The target, an anti-anti-sigma factor or possibly one domain of it: MQPFFEIRIVDAPTRIVITLVGELDFPARVQATPSLALLAIAGRDLTFDMTFVTFMDAAGLRLLQSVRRQVLAGGGTVEARGIQPPVRRVLELTGTDVQFPLRTLHALPGA

The starting design, a minibinder of 87 residues: SLVVVVRGSNSREAILEGVKAFLDVATAQEGKEFIEFVKEGRRGYVPEFVEVAKRQIEKWKKKPDSPRKRERLRIIRDVLKELEKLQ

Modelled complex:
């Protein structure tokens, strides 16, 4: 029995949340792209939850960037949560960390 | 309101089924990226990826003519051509 990756997409009226688990690499790219291509995500507000992503390479990064391109094409937004150090290093080394801004709490009520 | 779950694996069968479905929807840019990643770490799959691409070409050839069919065939044929260079 081999470990697998998982991608969970929750498409709610106000926001799409894509939760990613495991390793984002070539197998993830080819196995996830068909399902992602069926989603109407242009112009939506989208969050990548990467809390459980333990590894990412260039193929995984391209998967995220393909989703981001679709969202932005319609004027939507992209953010990320839970980026672990190995993934952060890839984003920083490739100069792509600015493409996936981390969601942070703003000042509480009255901000 | 919509929940979609994709579970996959690193098994050879899962990767080949993934490539089959990927070729049905990939953009030309994604096809080029696929080839670069095959060169980097999946050269051992090339004979099988060639057969998948050939099968998908035959599948799309049977569909009624349309601009979508013609573009799909162009993309898959370009991928096949690059895969054959790697054999």

The site had two parts. The binder's first strand paired with the target strand running from Phe4 to Ala12, through backbone hydrogen bonds from binder Leu2, Val4, Val6 and Gly8. Beside it, the binder's helices covered a largely nonpolar helical surface formed by target Phe26, Pro27, Val30, Thr33 and Pro34, with target Arg29 and Arg62 at one edge. Every structure and binding outcome described here was computed, and none was measured.

Each variant was made from the template, the best design up to that point, and compared with it. Mutations always refer to the binder.

The binder was first altered by Ser9Thr/Ile15Tyr. Ser9, in the loop after the strand, had made a backbone hydrogen bond with target Gln31, and Ile15, in the first helix, had rested against target Pro27. The predicted grip on the target was greatly loosened, and the pair was dropped. No reliable bound arrangement emerged. A branched threonine may have strained the loop, or the large tyrosine may have crowded Pro27, but the two effects could not be separated.

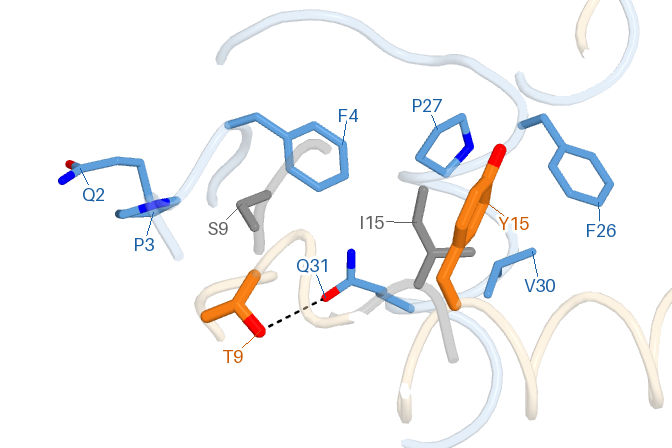
Ser9Thr/Ile15Tyr near target Phe4, Phe26, Pro27, Val30 and Gln31, with old side chains in gray, new ones in orange and target residues in blue. Throughout, dashed lines are the polar contacts of just the one model drawn; a bond that most other predictions lack is treated as absent in the text.

In Val5Met/Arg42Tyr, the replaced residues were a strand valine lying against target Glu6 and a third-helix arginine lying against target Phe26 and Pro27. Relative to the template, the pair made the predicted interaction stronger, and this variant became the template. Met5 reached target Arg8 as well as Glu6, while Tyr42 kept the arginine's partners. An aromatic ring plausibly suited a phenylalanine and a proline better than a charged side chain did, although this variant alone could not assign the credit.

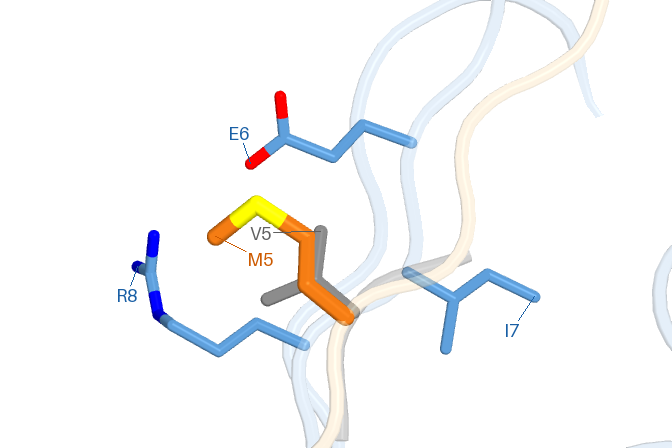
Val5Met beside target Glu6, Ile7 and Arg8.

Ser11Arg/Glu33Gln changed a loop serine that only grazed target Gln2 and a second-helix glutamate that formed a salt bridge with target Arg29 and leaned on Arg62. Against the template, the variant lost heavily on predicted affinity and was set aside. Its placement on the target was too uncertain to read contacts from. Glutamine has the shape of glutamate without the charge, so a lost salt bridge was one candidate cause, and the new arginine in the loop was another.

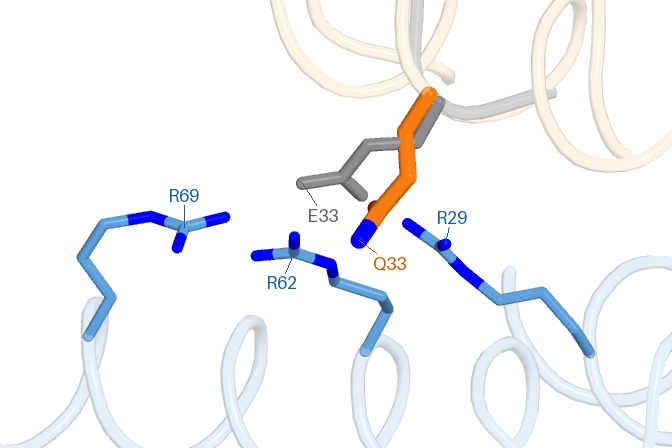
Glu33Gln, overlaid on the template's pose, with target Arg29, Arg62 and Arg69.

Gly18Ala added a methyl group in the first helix, where the glycine had made only glancing contact with target Val30 and Gln31. Predicted binding suffered, and the glycine stayed. Ala18 pressed against both residues, and near the strand's end binder Gly8 and Asn10 picked up contacts with target Phe4. These gains did not explain the loss. Perhaps the two helices approached so closely here that even a methyl group disturbed their fit.

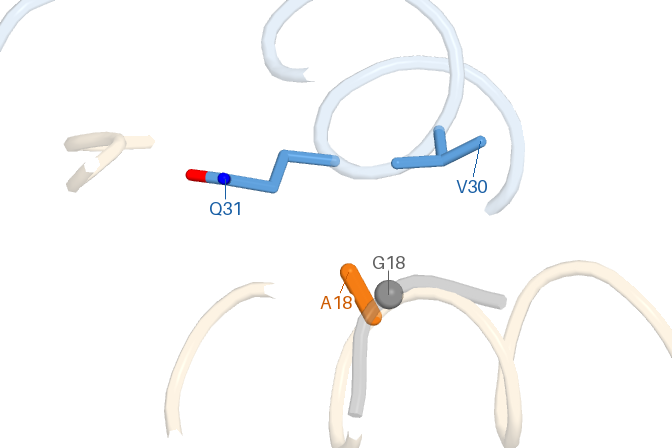
Gly18Ala facing target Val30 and Gln31.

Val6Arg/Glu33Tyr replaced a strand valine whose backbone paired with target Ile7, together with the glutamate bridging to target Arg29. It yielded a binder predicted to be far looser, with no dependable pose, and was discarded. Arginine may have brought too much length and charge into the seam between the proteins, and tyrosine could not supply the glutamate's charge. Either mutation, or both, could have been responsible.

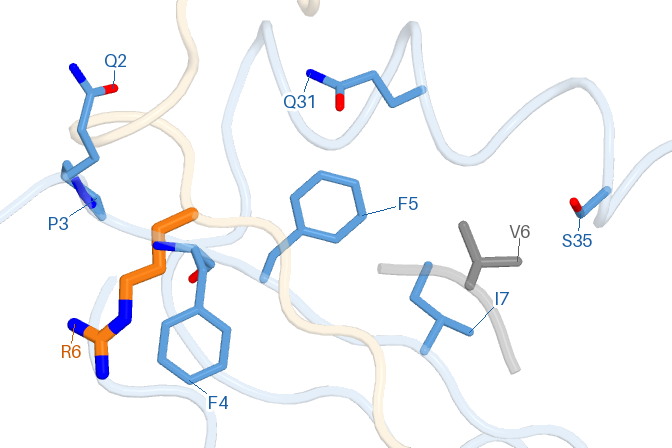
Val6Arg, overlaid on the template's pose, among target Phe4, Phe5, Ile7, Gln31 and Ser35.

Met5Val restored the original strand residue in place of a methionine touching target Glu6 and Arg8. In the predictions this was a neutral change, so the template kept Met5. Val5 touched Glu6 alone, while binder Arg7 gained target Pro3 and the Phe4 contacts appeared again. The reversion effectively isolated Arg42Tyr: since methionine was dispensable, the earlier gain probably came from the tyrosine.

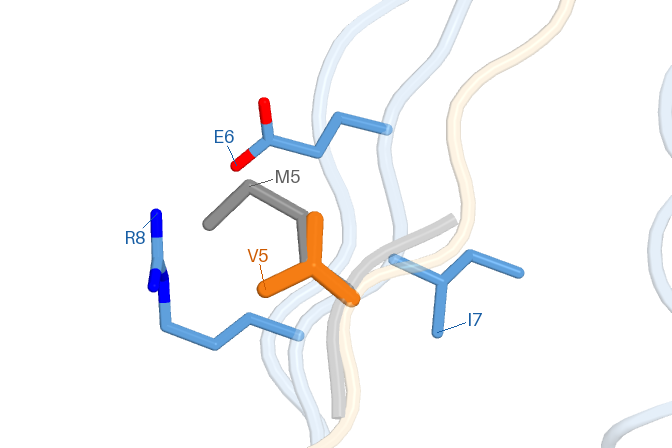
Met5Val alongside target Glu6, Ile7 and Arg8.

The binder was next altered by Asn10His/Tyr42Trp. The loop asparagine had touched target Pro3 and Pro27, and the tyrosine had covered target Phe26 and Pro27. The modelled grip stayed about as it was, and neither mutation was adopted. His10 kept both prolines and added a hydrogen bond to target Asp25, and Trp42 kept the tyrosine's partners. Unless opposing effects cancelled, position 42 accepted a larger aromatic ring and the extra hydrogen bond was worth little.

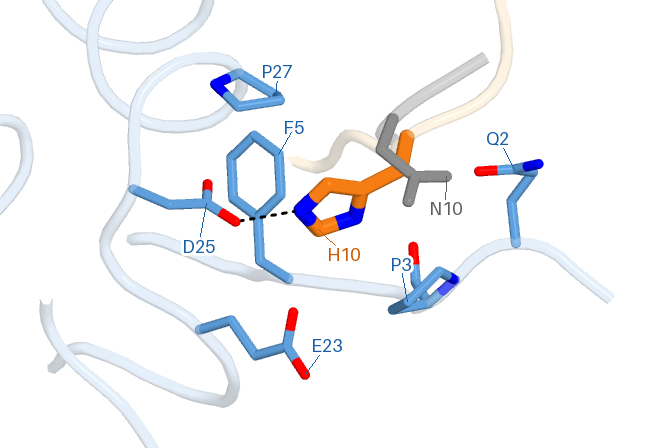
Asn10His near target Pro3, Asp25 and Pro27.

Glu33Ile changed, on its own, the glutamate that paired with target Arg29 and lay against Arg62. It made the predicted interaction weaker than the template's and was not kept. Ile33 scarcely reached either arginine, and binder Glu30 lost its hydrogen bond to target Ser66, although binder Val6 gained contact with target Phe5. This suggested that the position needed a negative charge, in keeping with the losses in both double variants that removed it.

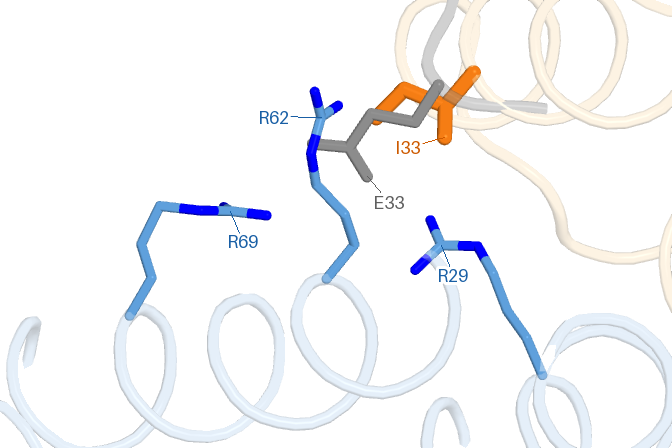
Glu33Ile opposite target Arg29, Arg62 and Arg69.

Ser9Arg put a long, positive side chain on the loop residue that had a backbone hydrogen bond with target Gln31. The variant lost to the template by a wide margin on predicted affinity, and serine remained. No trustworthy complex was obtained, so there were no contacts to explain the result. It showed only that this particular template responded badly to arginine there.

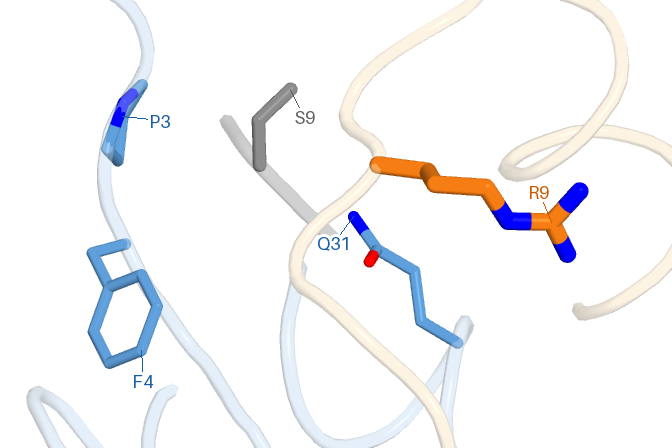
Ser9Arg near target Pro3, Phe4 and Gln31.

Phe37Asp exchanged a large nonpolar residue in the second helix for a small acid. The phenylalanine had been in contact with target Phe26, Ala58, Ala59 and Arg62. Predicted binding improved, and the variant became the new template. Asp37 gave up Ala58, still touched Phe26 and Ala59, and formed salt bridges with Arg29 and Arg62. Binder Gly8 and Asn10 also engaged target Phe4, and binder Glu30 settled against target Ser66. Position 37 lay where the nonpolar patch met the arginines, and pairing their charges was apparently worth more than the ring's packing.

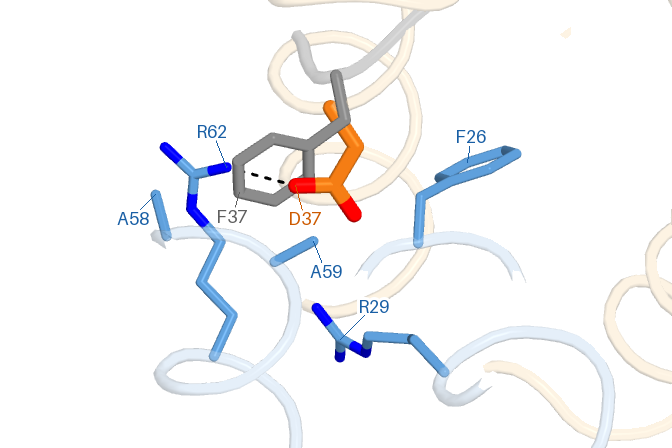
Phe37Asp among target Phe26, Arg29, Ala58, Ala59 and Arg62.

Ala21Ser added a hydroxyl to a first-helix residue resting on target Pro34. It yielded a binder predicted to be equivalent to the template, which was left unchanged. Ser21 rested on the same proline. Small size probably mattered more here than polarity.

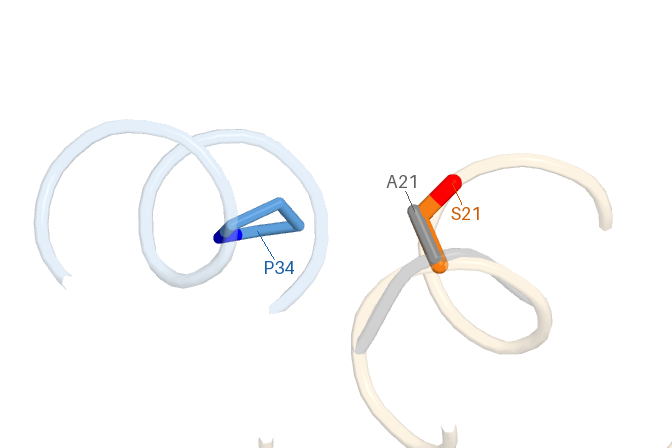
Ala21Ser against target Pro34.

Ser9Lys returned to the loop serine, which in this template touched target Met1 in addition to its backbone hydrogen bond with Gln31. The computed result was a neutral change, and lysine was not carried forward. Lys9 lost Met1 but preserved the hydrogen bond, as might be expected of a bond that did not require the serine side chain.

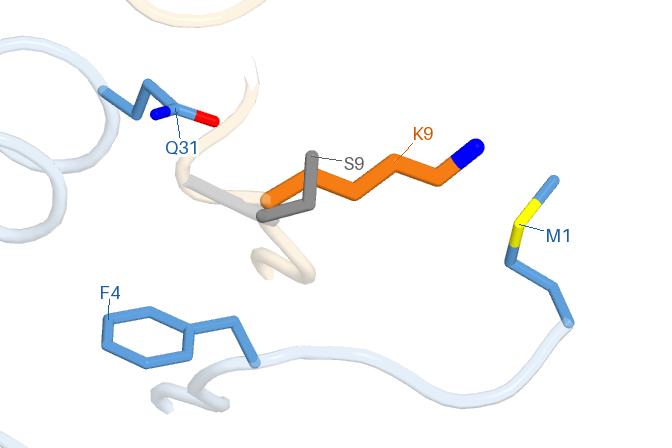
Ser9Lys with target Met1, Phe4 and Gln31.

The binder was then altered by Phe22Leu/Tyr42Leu. Phe22, in the first helix, had covered target Val30 and Thr33, and Tyr42 had covered target Phe26 and Pro27. The predicted grip was much loosened, and both rings were retained. Leu22 reached only Val30, and Leu42 only Phe26. The surroundings shifted too: binder Val19 moved from target Val30 to Phe26, binder Phe34 lost Val30, and binder Glu33 no longer packed against target Arg29. New contacts from binder Val6 and Glu30 did not compensate. Leucine seemed too small to fill in for the rings, though the share due to each was unknown.

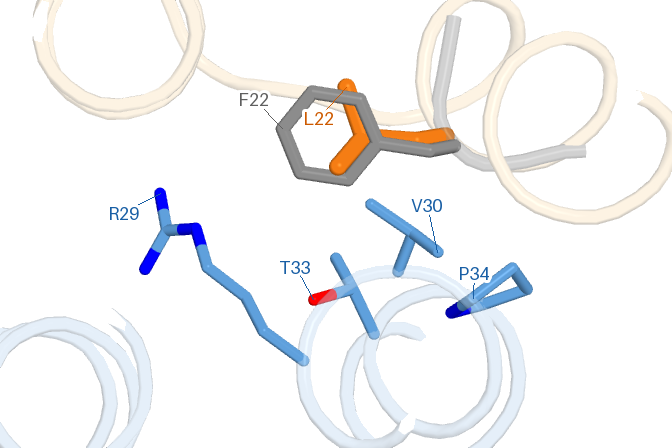
Phe22Leu beside target Arg29, Val30, Thr33 and Pro34.

Ser9Arg was tried again, now on the template carrying Asp37, whose serine contacted target Met1 and Gln31. It made the predicted interaction neither stronger nor weaker, and serine stayed. Like lysine, Arg9 kept the backbone hydrogen bond and lost Met1. Arginine was therefore not inherently incompatible with this position. The salt bridges from Asp37 may have anchored the binder enough to tolerate it, or the earlier loss may have reflected an unsteady prediction.

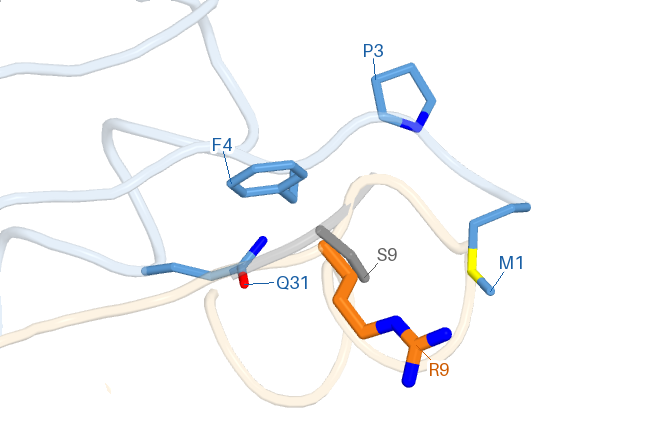
Ser9Arg with target Met1, Pro3, Phe4 and Gln31.

Val3Ser/Arg7Glu changed two strand residues. Val3 had only brushed target Arg8, Ile9 and Val10, while Arg7 had lain against target Pro3 and Glu6 and formed a salt bridge with the latter. The variant tied with the template on predicted affinity and did not replace it. Ser3 still skimmed Ile9 and Val10, and Glu7 kept both neighbors despite placing a negative charge near Glu6. The strand presumably depended more on backbone pairing than on these side chains.

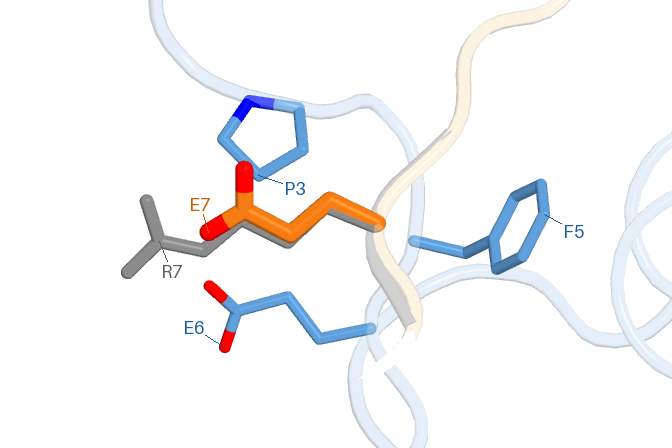
Arg7Glu near target Pro3, Phe5 and Glu6.

Glu30Lys/Glu40Lys reversed two charges in the second helix. Glu30 had rested on target Ser66 and hydrogen-bonded to it, and Glu40 had formed a salt bridge with target Arg62. Predicted binding suffered, and the glutamates were kept. Lys30 lay against target Thr33 instead, and Lys40 brought a positive charge close to Arg62. Binder Val25 lost target Ala37, while binder Val6 gained target Phe5 and Ala32. Lost polar bonds and repulsion from the arginine-rich surface were likely causes, but neither mutation was tested alone.

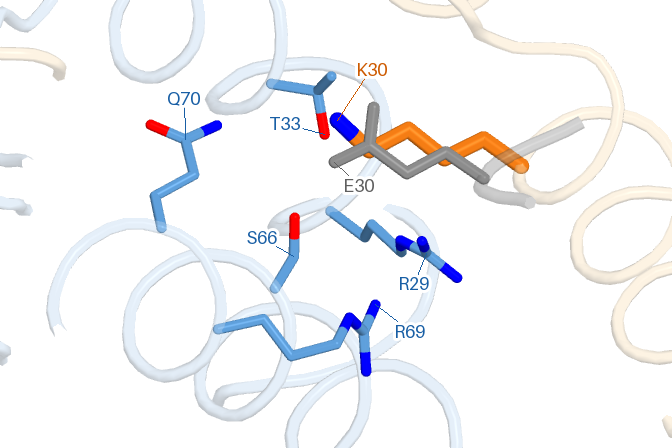
Glu30Lys near target Arg29, Thr33, Ser66, Arg69 and Gln70.

Arg7Gln removed the charge from the strand residue that touched target Pro3 and bridged to Glu6. It yielded a binder predicted to match the template, so arginine remained. Gln7 lay against Glu6 and hydrogen-bonded to it. Binder Asn10 moved from target Phe4 to Pro3, and binder Gly8 lost its bond to Phe4. Neither the salt bridge nor the Phe4 contacts appeared essential.

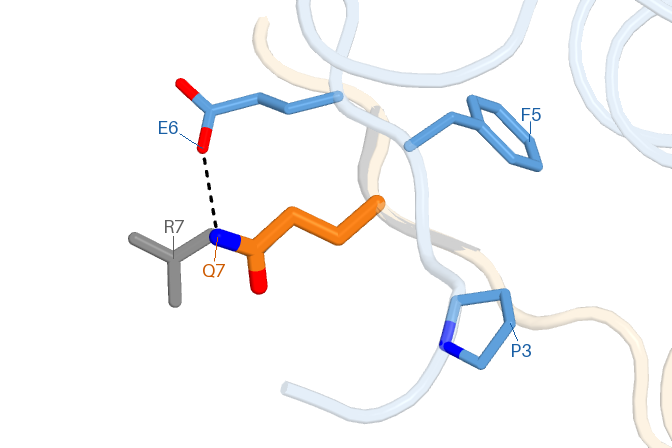
Arg7Gln next to target Pro3, Phe5 and Glu6.

The best design overall carried Val5Met/Phe37Asp/Arg42Tyr. It was predicted to bind far better than the starting design, and its interface was modelled with confidence.

Its sequence: SLVVMVRGSNSREAILEGVKAFLDVATAQEGKEFIEDVKEGYRGYVPEFVEVAKRQIEKWKKKPDSPRKRERLRIIRDVLKELEKLQ

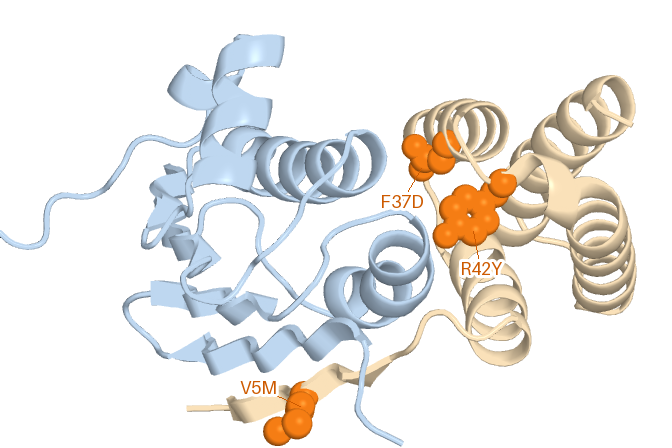
The final complex, with the target in pale blue, the binder in pale orange and the side chains that differ from the start as orange spheres.

For this target, the predictions favored a binder that paired a strand with the target's own through the backbone of positions 2, 4, 6 and 8, with considerable freedom in the side chains at 3, 5 and 7. Over target Phe26, Pro27, Val30 and Thr33 they favored aromatic residues: tyrosine or tryptophan at binder position 42 and probably phenylalanine at 22, alongside the untested Phe34 and Phe49. They preferred glycine at 18 and accepted alanine or serine at 21. Facing target Arg29, Arg62 and Arg69 they favored acids, most clearly Asp37 and Glu33, with Glu30 and Glu40 supported as a pair.

The predictions disfavored removing the charge at 33, placing lysines at both 30 and 40, and shrinking the rings at 22 and 42 together. Bulkier residues at 6 and 15 and arginine at 11 remained suspect, having appeared only in double variants that fared badly. Serine was the safest choice at 9, where tolerance of arginine varied with the template.